# Substitutions in an antibody Fv against a Bacillaceae DUF7662 domain-containing protein

Target sequence: MYNGKYYNLHEYLAKKKNEVSRLTLTLSEMEEIVGFKLPQSAYVYPAWWANENKGSHTHARSWLLAGWKTAEVKPGNQVTFFYYGN

Starting Fv: VH: EVQLVESGGGLVQPGRSLRLSCTASGFNITDYGISWVRQAPGKGLEWVAEIIDGDEDVHTEYAESVKGRFTISRDDSKSIVYLQMNSLRTEDTALYYCTRGTLVINPLTGQFYYYMDVWGKGTTVTVSS VL: DIQMTQSPSSVSASVGDRVTITCRASQSVDLRLNWYQQKPGKAPKLLIYAASSLHSGVPSRFSGSGSGTDFTLTISSLQPEDFASYFCQQVYDPPFTFGGGTKVEME

Predicted starting complex, target first:
């Protein structure tokens, strides 16, 4: 389904649904999962984390297609995901 | 070395348009946020707009007072950031600064800091009948 | 939008005085608060970032403190070159708003 730049995050979240329904990750942990540095806007702008399903293979599609949505974002520190199902 | 130079200011009538340019040298503008900050005569600083790299496209943000009228954009090959100002009003009269936003991430804590460390001299926009 | 309220709007002081400027945010901005100095006819200059960290080349008589909603810039012993306007800015959530400014002027 998802085959974009954020595939490793998609896979990580797809497996995590079997363990938890709520998951909080630091941006540093996110970078470890994806294997590259997040863009500046992911740190500076909370809107980067919005659950917008626009475009092809966006970062938001990586978690949305795994059945997760972002919750409240604490800018520059952490993001919380909730599993809502497919 | 590291420098921002604004241009394109002038005197225009209300309702007209103007495009400001911010030319960067000594650094790659795609590694930074670039903002416009304005200062009306004898007044304080007002953040206007910013452009920064996103994942697939640039990310832009605007002050509410200019949203829908102003558009910030970037030409990476020319190292220029533009501010297209449409439907100008007398309250848009100000000195417009271009400034560089620098992101620093503490590798040990993951905390980040963002600050405007390079400023141009500004370009004056006067909106008057 | 996060509103930044800065006080006082102006202060008259003499060389050697301790000057304190406050900045209050309408909601928590954590440590994401910067201070700038602006002399007449000049662009602003970064003094302090992250509430308390001095930018390179800024004299140690400048200090910042606070977190959340309440922040303070202190000049421990005012020098002639410190007569200027000072602005706080939150960089927590755009629009990255500035305080209204504080003019420090010679008595």
């Amino acid at each position: 389904m998802y085959n974009g730049k954020y595939y490793n995050l998609h896979e990580y979240l797809a497996k995590k649904k079997n363990e938890v329904s709520r998951l909080t990750l630091t941006l540093s942990e996110m970078e470890e999962i994806v294997g590259f540095k997040l863009p500046q806007s992911a740190y500076v702008y909370p809107a980067w984390w919005a659950n917008e399903n626009k475009g092809s293979h966006t970062h938001a599609r990586s978690w949305l297609l795994a059945g997760w949505k972002t919750a409240e974002v604490k800018p520059g520190n952490q993001v919380t995901f909730f599993y809502y199902g497919n | 070395e590291v420098q921002l130079v604004e241009s394109g200011g002038g005197l225009v009538q209300p309702g007209r348009s103007l495009r400001l340019s911010c030319t960067a040298s000594g650094f790659n503008i795609t590694d930074y946020g670039i903002s416009w900050v304005r200062q009306a005569p004898g007044k304080g600083l007002e953040w206007v707009a910013e452009i920064i790299d996103g994942d697939e496209d640039v990310h832009t943000e605007y002050a509410e007072s200019v949203k829908g009228r102003f558009t910030i954009s970037r030409d990476d090959s020319k190292s220029i950031v533009y501010l297209q100002m449409n439907s100008l009003r007398t309250e848009d009269t100000a000195l417009y600064y271009c400034t560089r936003g620098t992101l620093v991430i503490n590798p040990l804590t993951g905390q980040f800091y963002y600050y405007m460390d390079v400023w141009g001299k500004g370009t004056t926009v006067t909106v008057s009948s | 939008d996060i509103q930044m309220t800065q006080s006082p709007s102006s202060v008259s002081a003499s060389v050697g005085d301790r000057v304190t400027i406050t900045c209050r945010a309408s909601q928590s901005v954590d440590l994401r608060l910067n201070w700038y100095q602006q002399k007449p006819g000049k662009a602003p200059k970064l003094l302090i970032y992250a509430a308390s960290s001095l930018h390179s080349g800024v004299p140690s008589r400048f200090s910042g403190s606070g977190s959340g909603t309440d922040f303070t810039l202190t000049i421990s012993s005012l020098q002639p070159e410190d007569f200027a306007s000072y602005f706080c800015q939150q960089v927590y959530d755009p629009p990255f708003t500035f305080g209204g400014g504080t003019k420090v002027e010679m008595e």

The site centres on a largely helical stretch of the target, Q40 to Y45, and a loop bearing P75 and G76. The antibody's CDR-H1 and CDR-H2 hydrogen-bond to Q40 and S41, CDR-H3 covers Y43 and V44, and the light chain reaches V44, Y45 and P75.

Antibody residues are marked HC (heavy chain) or LC (light chain), and unmarked residues belong to the target. Numbering is sequential along each chain. All structures and binding effects here are predicted by computation, not measured at the bench. Each variant is built on, and compared with, the best design so far, called the incumbent.

## HC I52T

HC I52T is predicted to bind worse than the starting design. The CDR-H2 isoleucine rests against Q40, S41, V44 and Y45. The variant cannot be placed reliably, so its contacts are unknown, but a smaller, more polar threonine plausibly fills this central position less well.

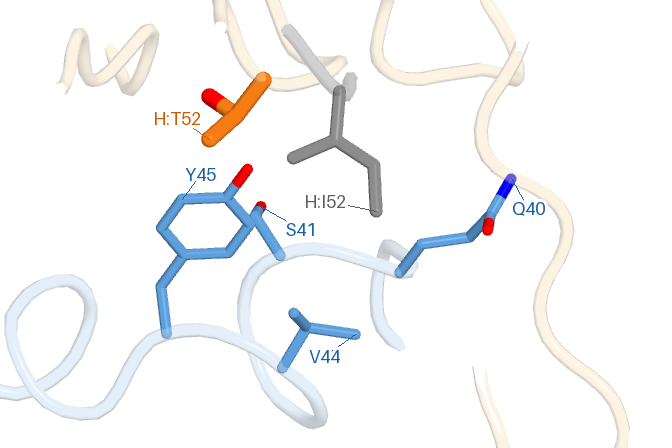
HC I52T, with the old side chain in gray, the new one in orange, and target Q40, S41, V44 and Y45 in blue. In every panel, a dashed line is a polar contact in that particular model; the text follows the consensus of the predictions, so the two can differ.

## HC F112W

In CDR-H3, HC F112W outperforms the starting design in silico and becomes the incumbent. Like phenylalanine, tryptophan lies against Y43, V44, P75 and G76. Its ring also carries an NH, which donates a hydrogen bond to the G76 backbone, although that bond need not be the cause of the gain.

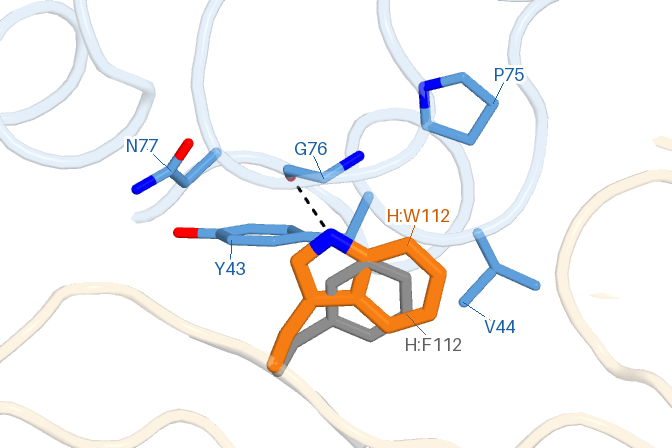
HC F112W beside target Y43, V44, P75, G76 and N77.

## HC W112M

HC W112M is predicted to bind about as well as the incumbent, so tryptophan stays. Methionine retains contact with Y43 and G76 but gives up V44, P75 and the hydrogen bond. Apparently neither that bond nor an aromatic ring is essential, and a flexible hydrophobic side chain can serve.

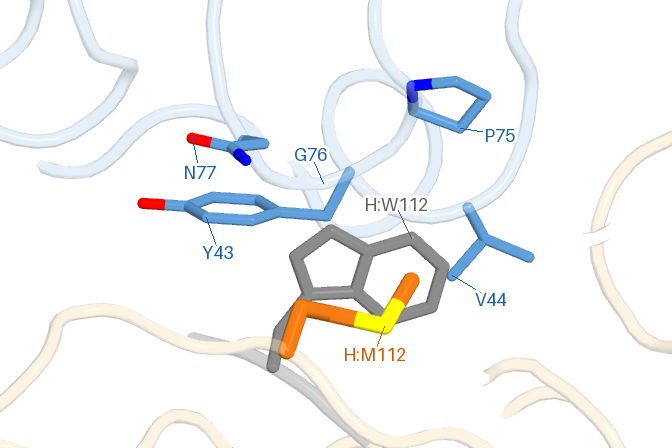
HC W112M with target Y43, V44, P75, G76 and N77.

## LC D30F

Predicted binding is essentially unchanged by LC D30F, which is not kept. The CDR-L1 aspartate only grazes P75, whereas phenylalanine settles against it. Aromatic rings often pair well with proline, but an added contact does not guarantee a benefit.

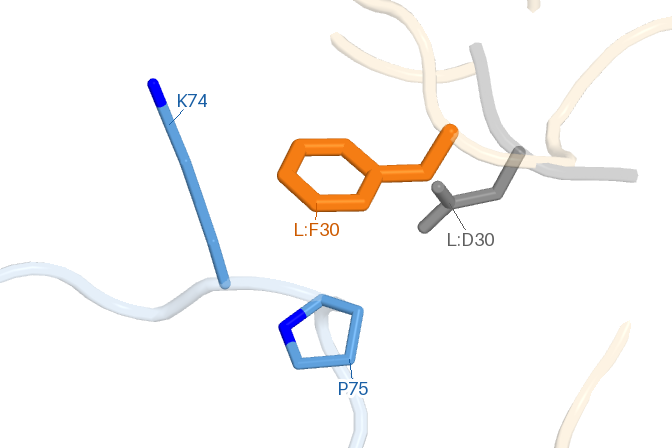
LC D30F near target K74 and P75.

## HC H59L

HC H59L roughly matches the incumbent in silico and is set aside. In CDR-H2, leucine keeps histidine's contacts with S41 and Y45 and exchanges A47 for W48. Meanwhile HC I52, HC L103 and LC F96 lose contact with V44, so local gains and losses elsewhere may cancel.

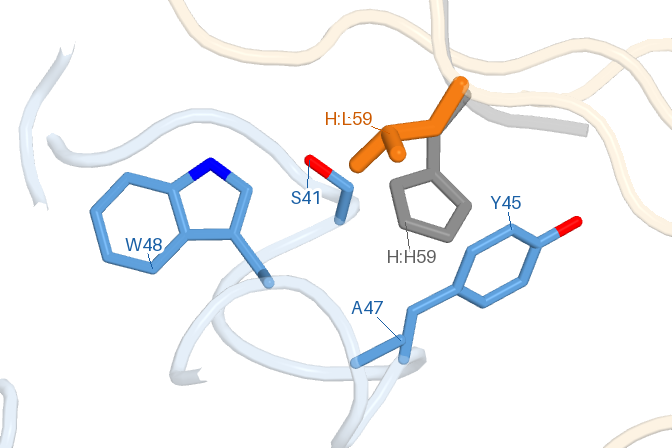
HC H59L among target S41, Y45, A47 and W48.

## HC I105K

HC I105K is predicted to bind far better and becomes the incumbent. The CDR-H3 isoleucine leans on Y43, while lysine merely brushes S28. Nearby, HC Q111 gains contact with N77, and HC W112 leaves V44 and bonds to the G76 backbone through its own backbone instead of its ring. Lysine's own contact hardly explains so large a gain, which may come from the loop settling differently.

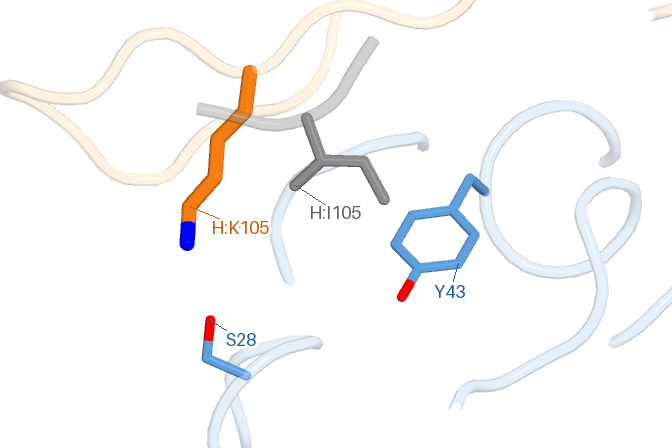
HC I105K with target S28 and Y43.

## LC Y92W

LC Y92W makes no clear difference in silico, and tyrosine remains. Either ring at this CDR-L3 position sits against P75. Tryptophan also reaches K74, but its extra surface seems to add little.

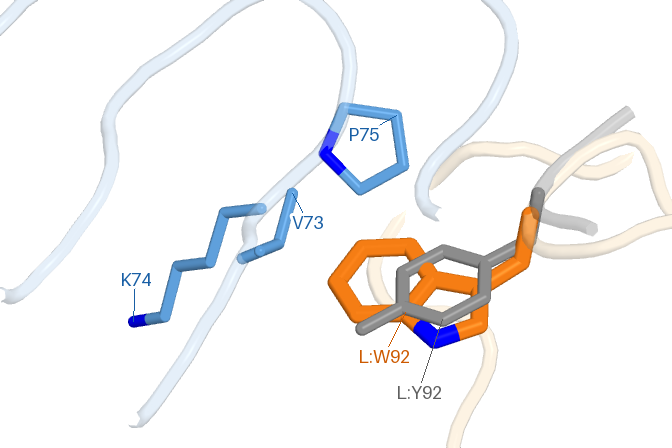
LC Y92W beside target V73, K74 and P75.

## HC G33S

With HC G33S, predicted binding stays about level and the incumbent stands. Glycine and serine both make only glancing contact with Q40 from CDR-H1, and HC D55 loses contact with W48. There appears to be room for a small side chain, without any reward.

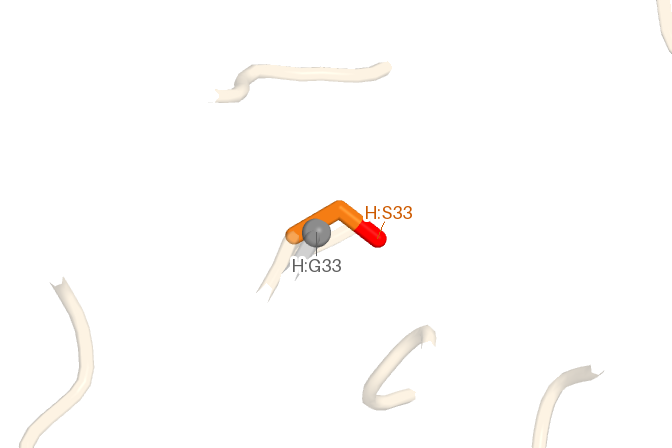
HC G33S, with no target residue close enough to draw.

## HC Y114I

HC Y114I underperforms the incumbent in silico. Both side chains meet V44 from CDR-H3, but with isoleucine, HC L103 no longer does. A branched aliphatic group may support the surrounding packing less well than a flat ring.

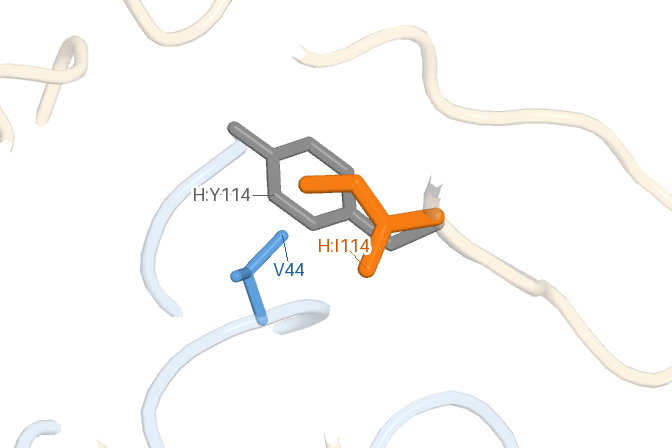
HC Y114I next to target V44.

## HC G54K

The CDR-H2 variant HC G54K is predicted to bind much like the incumbent and is not adopted. Glycine skims P39 and S41, and lysine finds no lasting partner. HC D53 gains contact with P39 and hydrogen bonding to Q40, perhaps offsetting the packing that HC I52 loses with S41 and V44, and HC E50 with Y45.

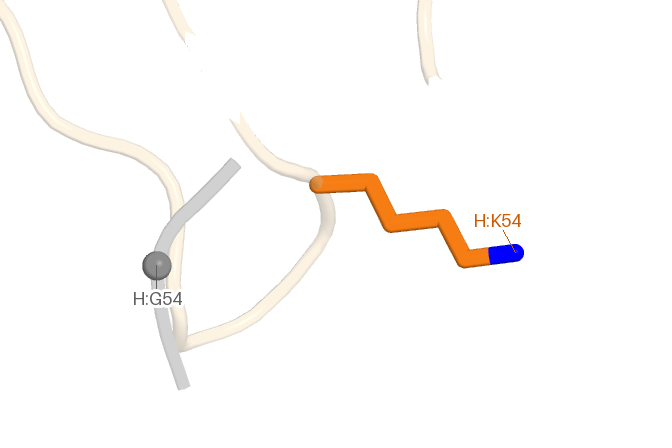
HC G54K, with the old binder laid onto the new pose and no target residue near enough to draw.

## HC Y114F

HC Y114F performs on a par with the incumbent in silico, so tyrosine is retained. Removing the hydroxyl preserves the V44 contact. Taken with the isoleucine variant, this suggests that the ring is the useful part.

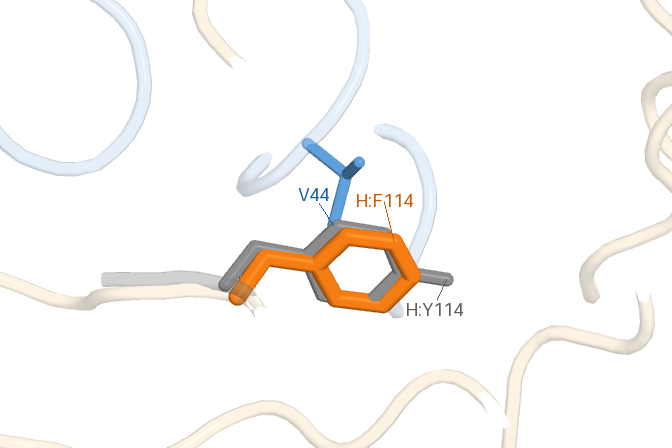
HC Y114F next to target V44.

## HC G54T

HC G54T leaves predicted binding about the same, and glycine stays. Threonine replaces glycine's faint contacts with hydrogen bonds to S41 and W48. However, HC D55 loses its W48 contact and its bond to target H59, while HC H59 parts from S41. The new bonds may simply compensate for these losses.

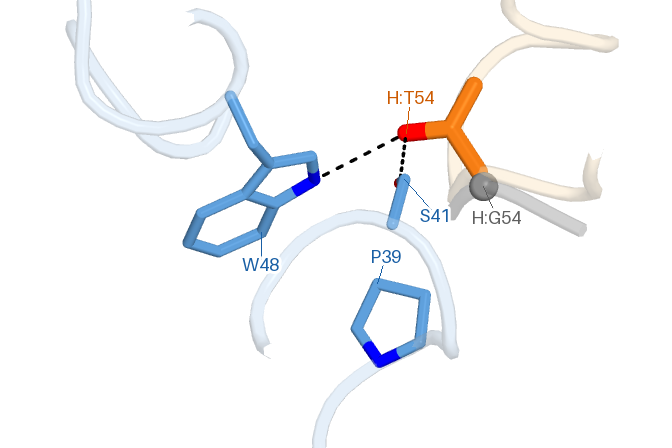
HC G54T with target P39, S41 and W48.

## LC F96L

The antibody is predicted to bind worse with LC F96L. Phenylalanine in CDR-L3 touches V44 and Y45, whereas leucine makes no consistent target contact. HC E50 also loses packing with Y45, and HC H59 with W48, though HC D55 gains some with target H59. Leucine is hydrophobic but probably lacks the ring's reach.

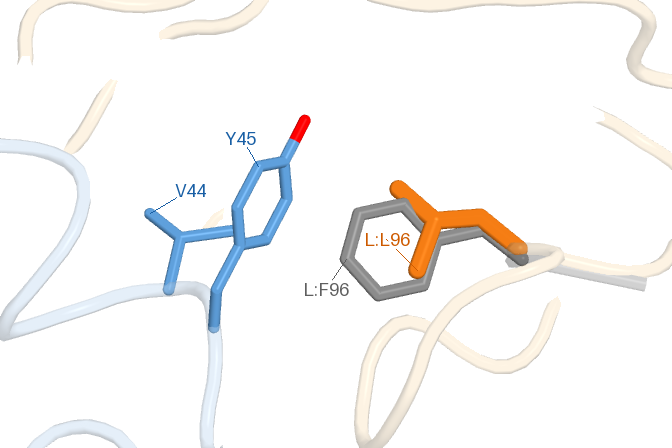
LC F96L beside target V44 and Y45.

## LC Y92A

In silico, LC Y92A underperforms the incumbent. Alanine gives up tyrosine's contact with P75 and only grazes V44 and P46, while HC H59 separates from W48. A methyl group is probably too small to cover the proline.

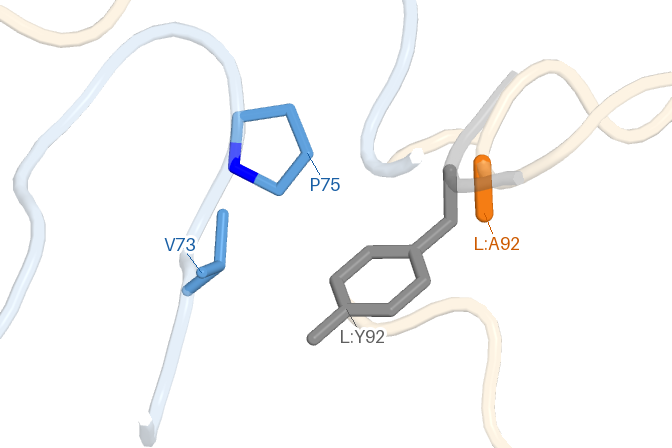
LC Y92A near target V73 and P75.

## LC Y92Q

LC Y92Q is also predicted to bind worse. Glutamine makes only marginal contact with V44, P46 and P75. Elsewhere, HC D55 loses a salt bridge to K5, and HC H59 its W48 contact. Since tryptophan is tolerated here, P75 seems to prefer a broad aromatic face.

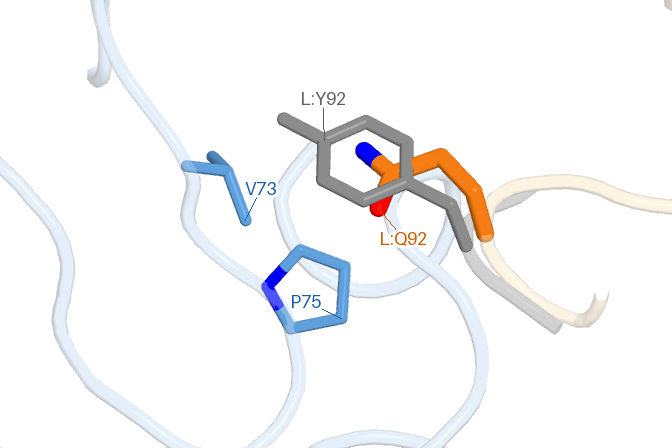
LC Y92Q near target V73 and P75.

## HC G33N

HC G33N underperforms in silico by a wide margin. Asparagine brushes Q40, as glycine does, and also V44. The backbone hydrogen bond to Q40 shifts from HC Y32 to HC D31. HC D55 loses its W48 contact too, but that also happens with the tolerated serine. The larger side chain may distort CDR-H1, though the contacts scarcely explain the size of the loss.

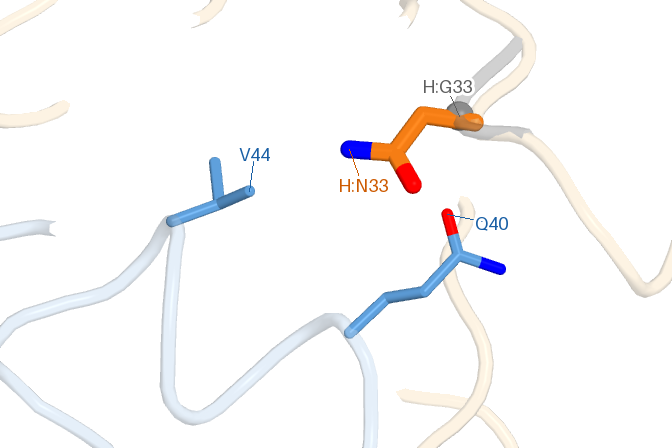
HC G33N with target Q40 and V44.

## HC D57E

HC D57E is predicted to bind better and becomes the incumbent. This CDR-H2 substitution keeps the negative charge and lengthens the side chain. Aspartate just reaches S56, glutamate has no persistent target contact, and HC D55 and HC H59 both lose contact with W48. These changes do not account for the improvement.

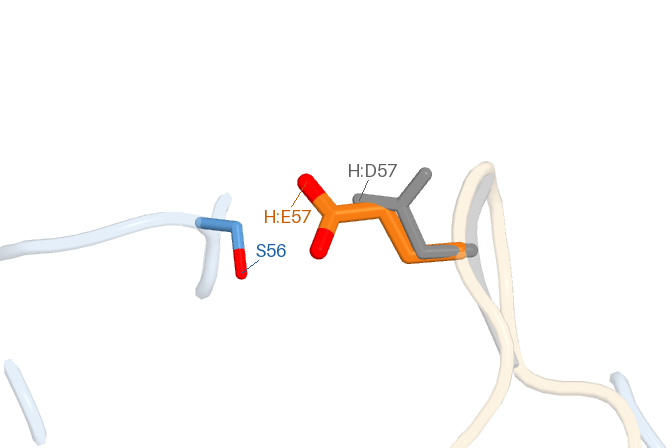
HC D57E near target S56.

## HC D55S

HC D55S underperforms the new incumbent in silico. From CDR-H2, aspartate forms a salt bridge with K5, hydrogen-bonds to Y6 and target H59, and rests against Y6 and P39. Serine bonds to Y6, W48 and target H59 but loses the salt bridge and packing, while HC W112 parts from L27 and K37. Neutral hydrogen bonds seem a poor replacement for a carboxylate beside lysine.

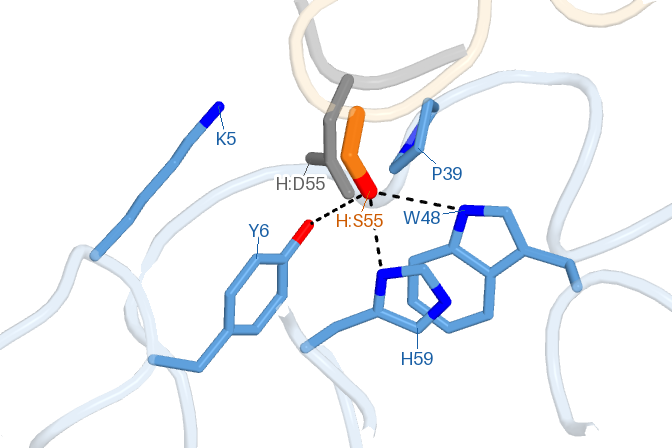
HC D55S among target K5, Y6, P39, W48 and H59.

## The final design: HC D57E, I105K and F112W

The best design carries HC D57E, HC I105K and HC F112W, and is predicted to bind far better than the starting Fv. In its confidently modelled interface, HC K105 hydrogen-bonds to S28. HC W112 lies against L27, K37, Y43 and G76, keeping its backbone bond to G76.

Final Fv: VH: EVQLVESGGGLVQPGRSLRLSCTASGFNITDYGISWVRQAPGKGLEWVAEIIDGDEEVHTEYAESVKGRFTISRDDSKSIVYLQMNSLRTEDTALYYCTRGTLVKNPLTGQWYYYMDVWGKGTTVTVSS VL: DIQMTQSPSSVSASVGDRVTITCRASQSVDLRLNWYQQKPGKAPKLLIYAASSLHSGVPSRFSGSGSGTDFTLTISSLQPEDFASYFCQQVYDPPFTFGGGTKVEME

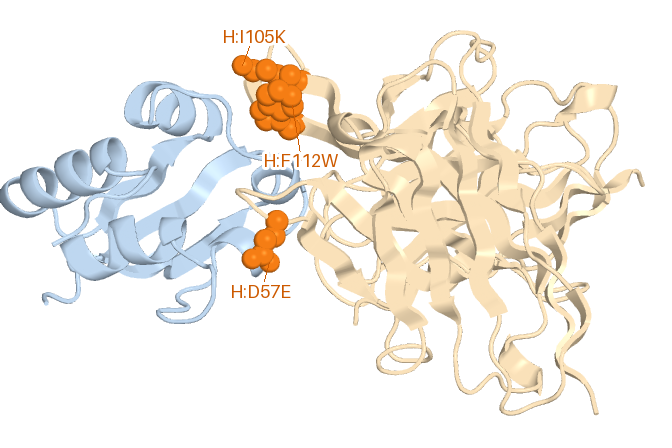
The final complex, with the target in pale blue, the binder in pale orange, and side chains that differ from the start as orange spheres.

## What this target wants from a binder

The predictions favor hydrophobic cover over Y43, V44, Y45 and P75. That means isoleucine at HC 52 and aromatic rings at HC 114, LC 92 and LC 96. At HC 112, tryptophan is preferred to phenylalanine, with methionine about as good as tryptophan.

Around this core, they favor aspartate at HC 55 facing K5, lysine at HC 105 near S28 and, for unclear reasons, glutamate at HC 57. The best model also preserves hydrogen bonds from the CDR-H1 backbone to Q40, the HC D53 backbone to S41, and HC E50 to Y45.

They argue against threonine at HC 52, asparagine at HC 33, serine at HC 55, and removing the rings at HC 114, LC 92 or LC 96. Extra contacts from LC 30 or HC 54 bring no predicted gain, so a substitution is best judged by its effect on the whole interface.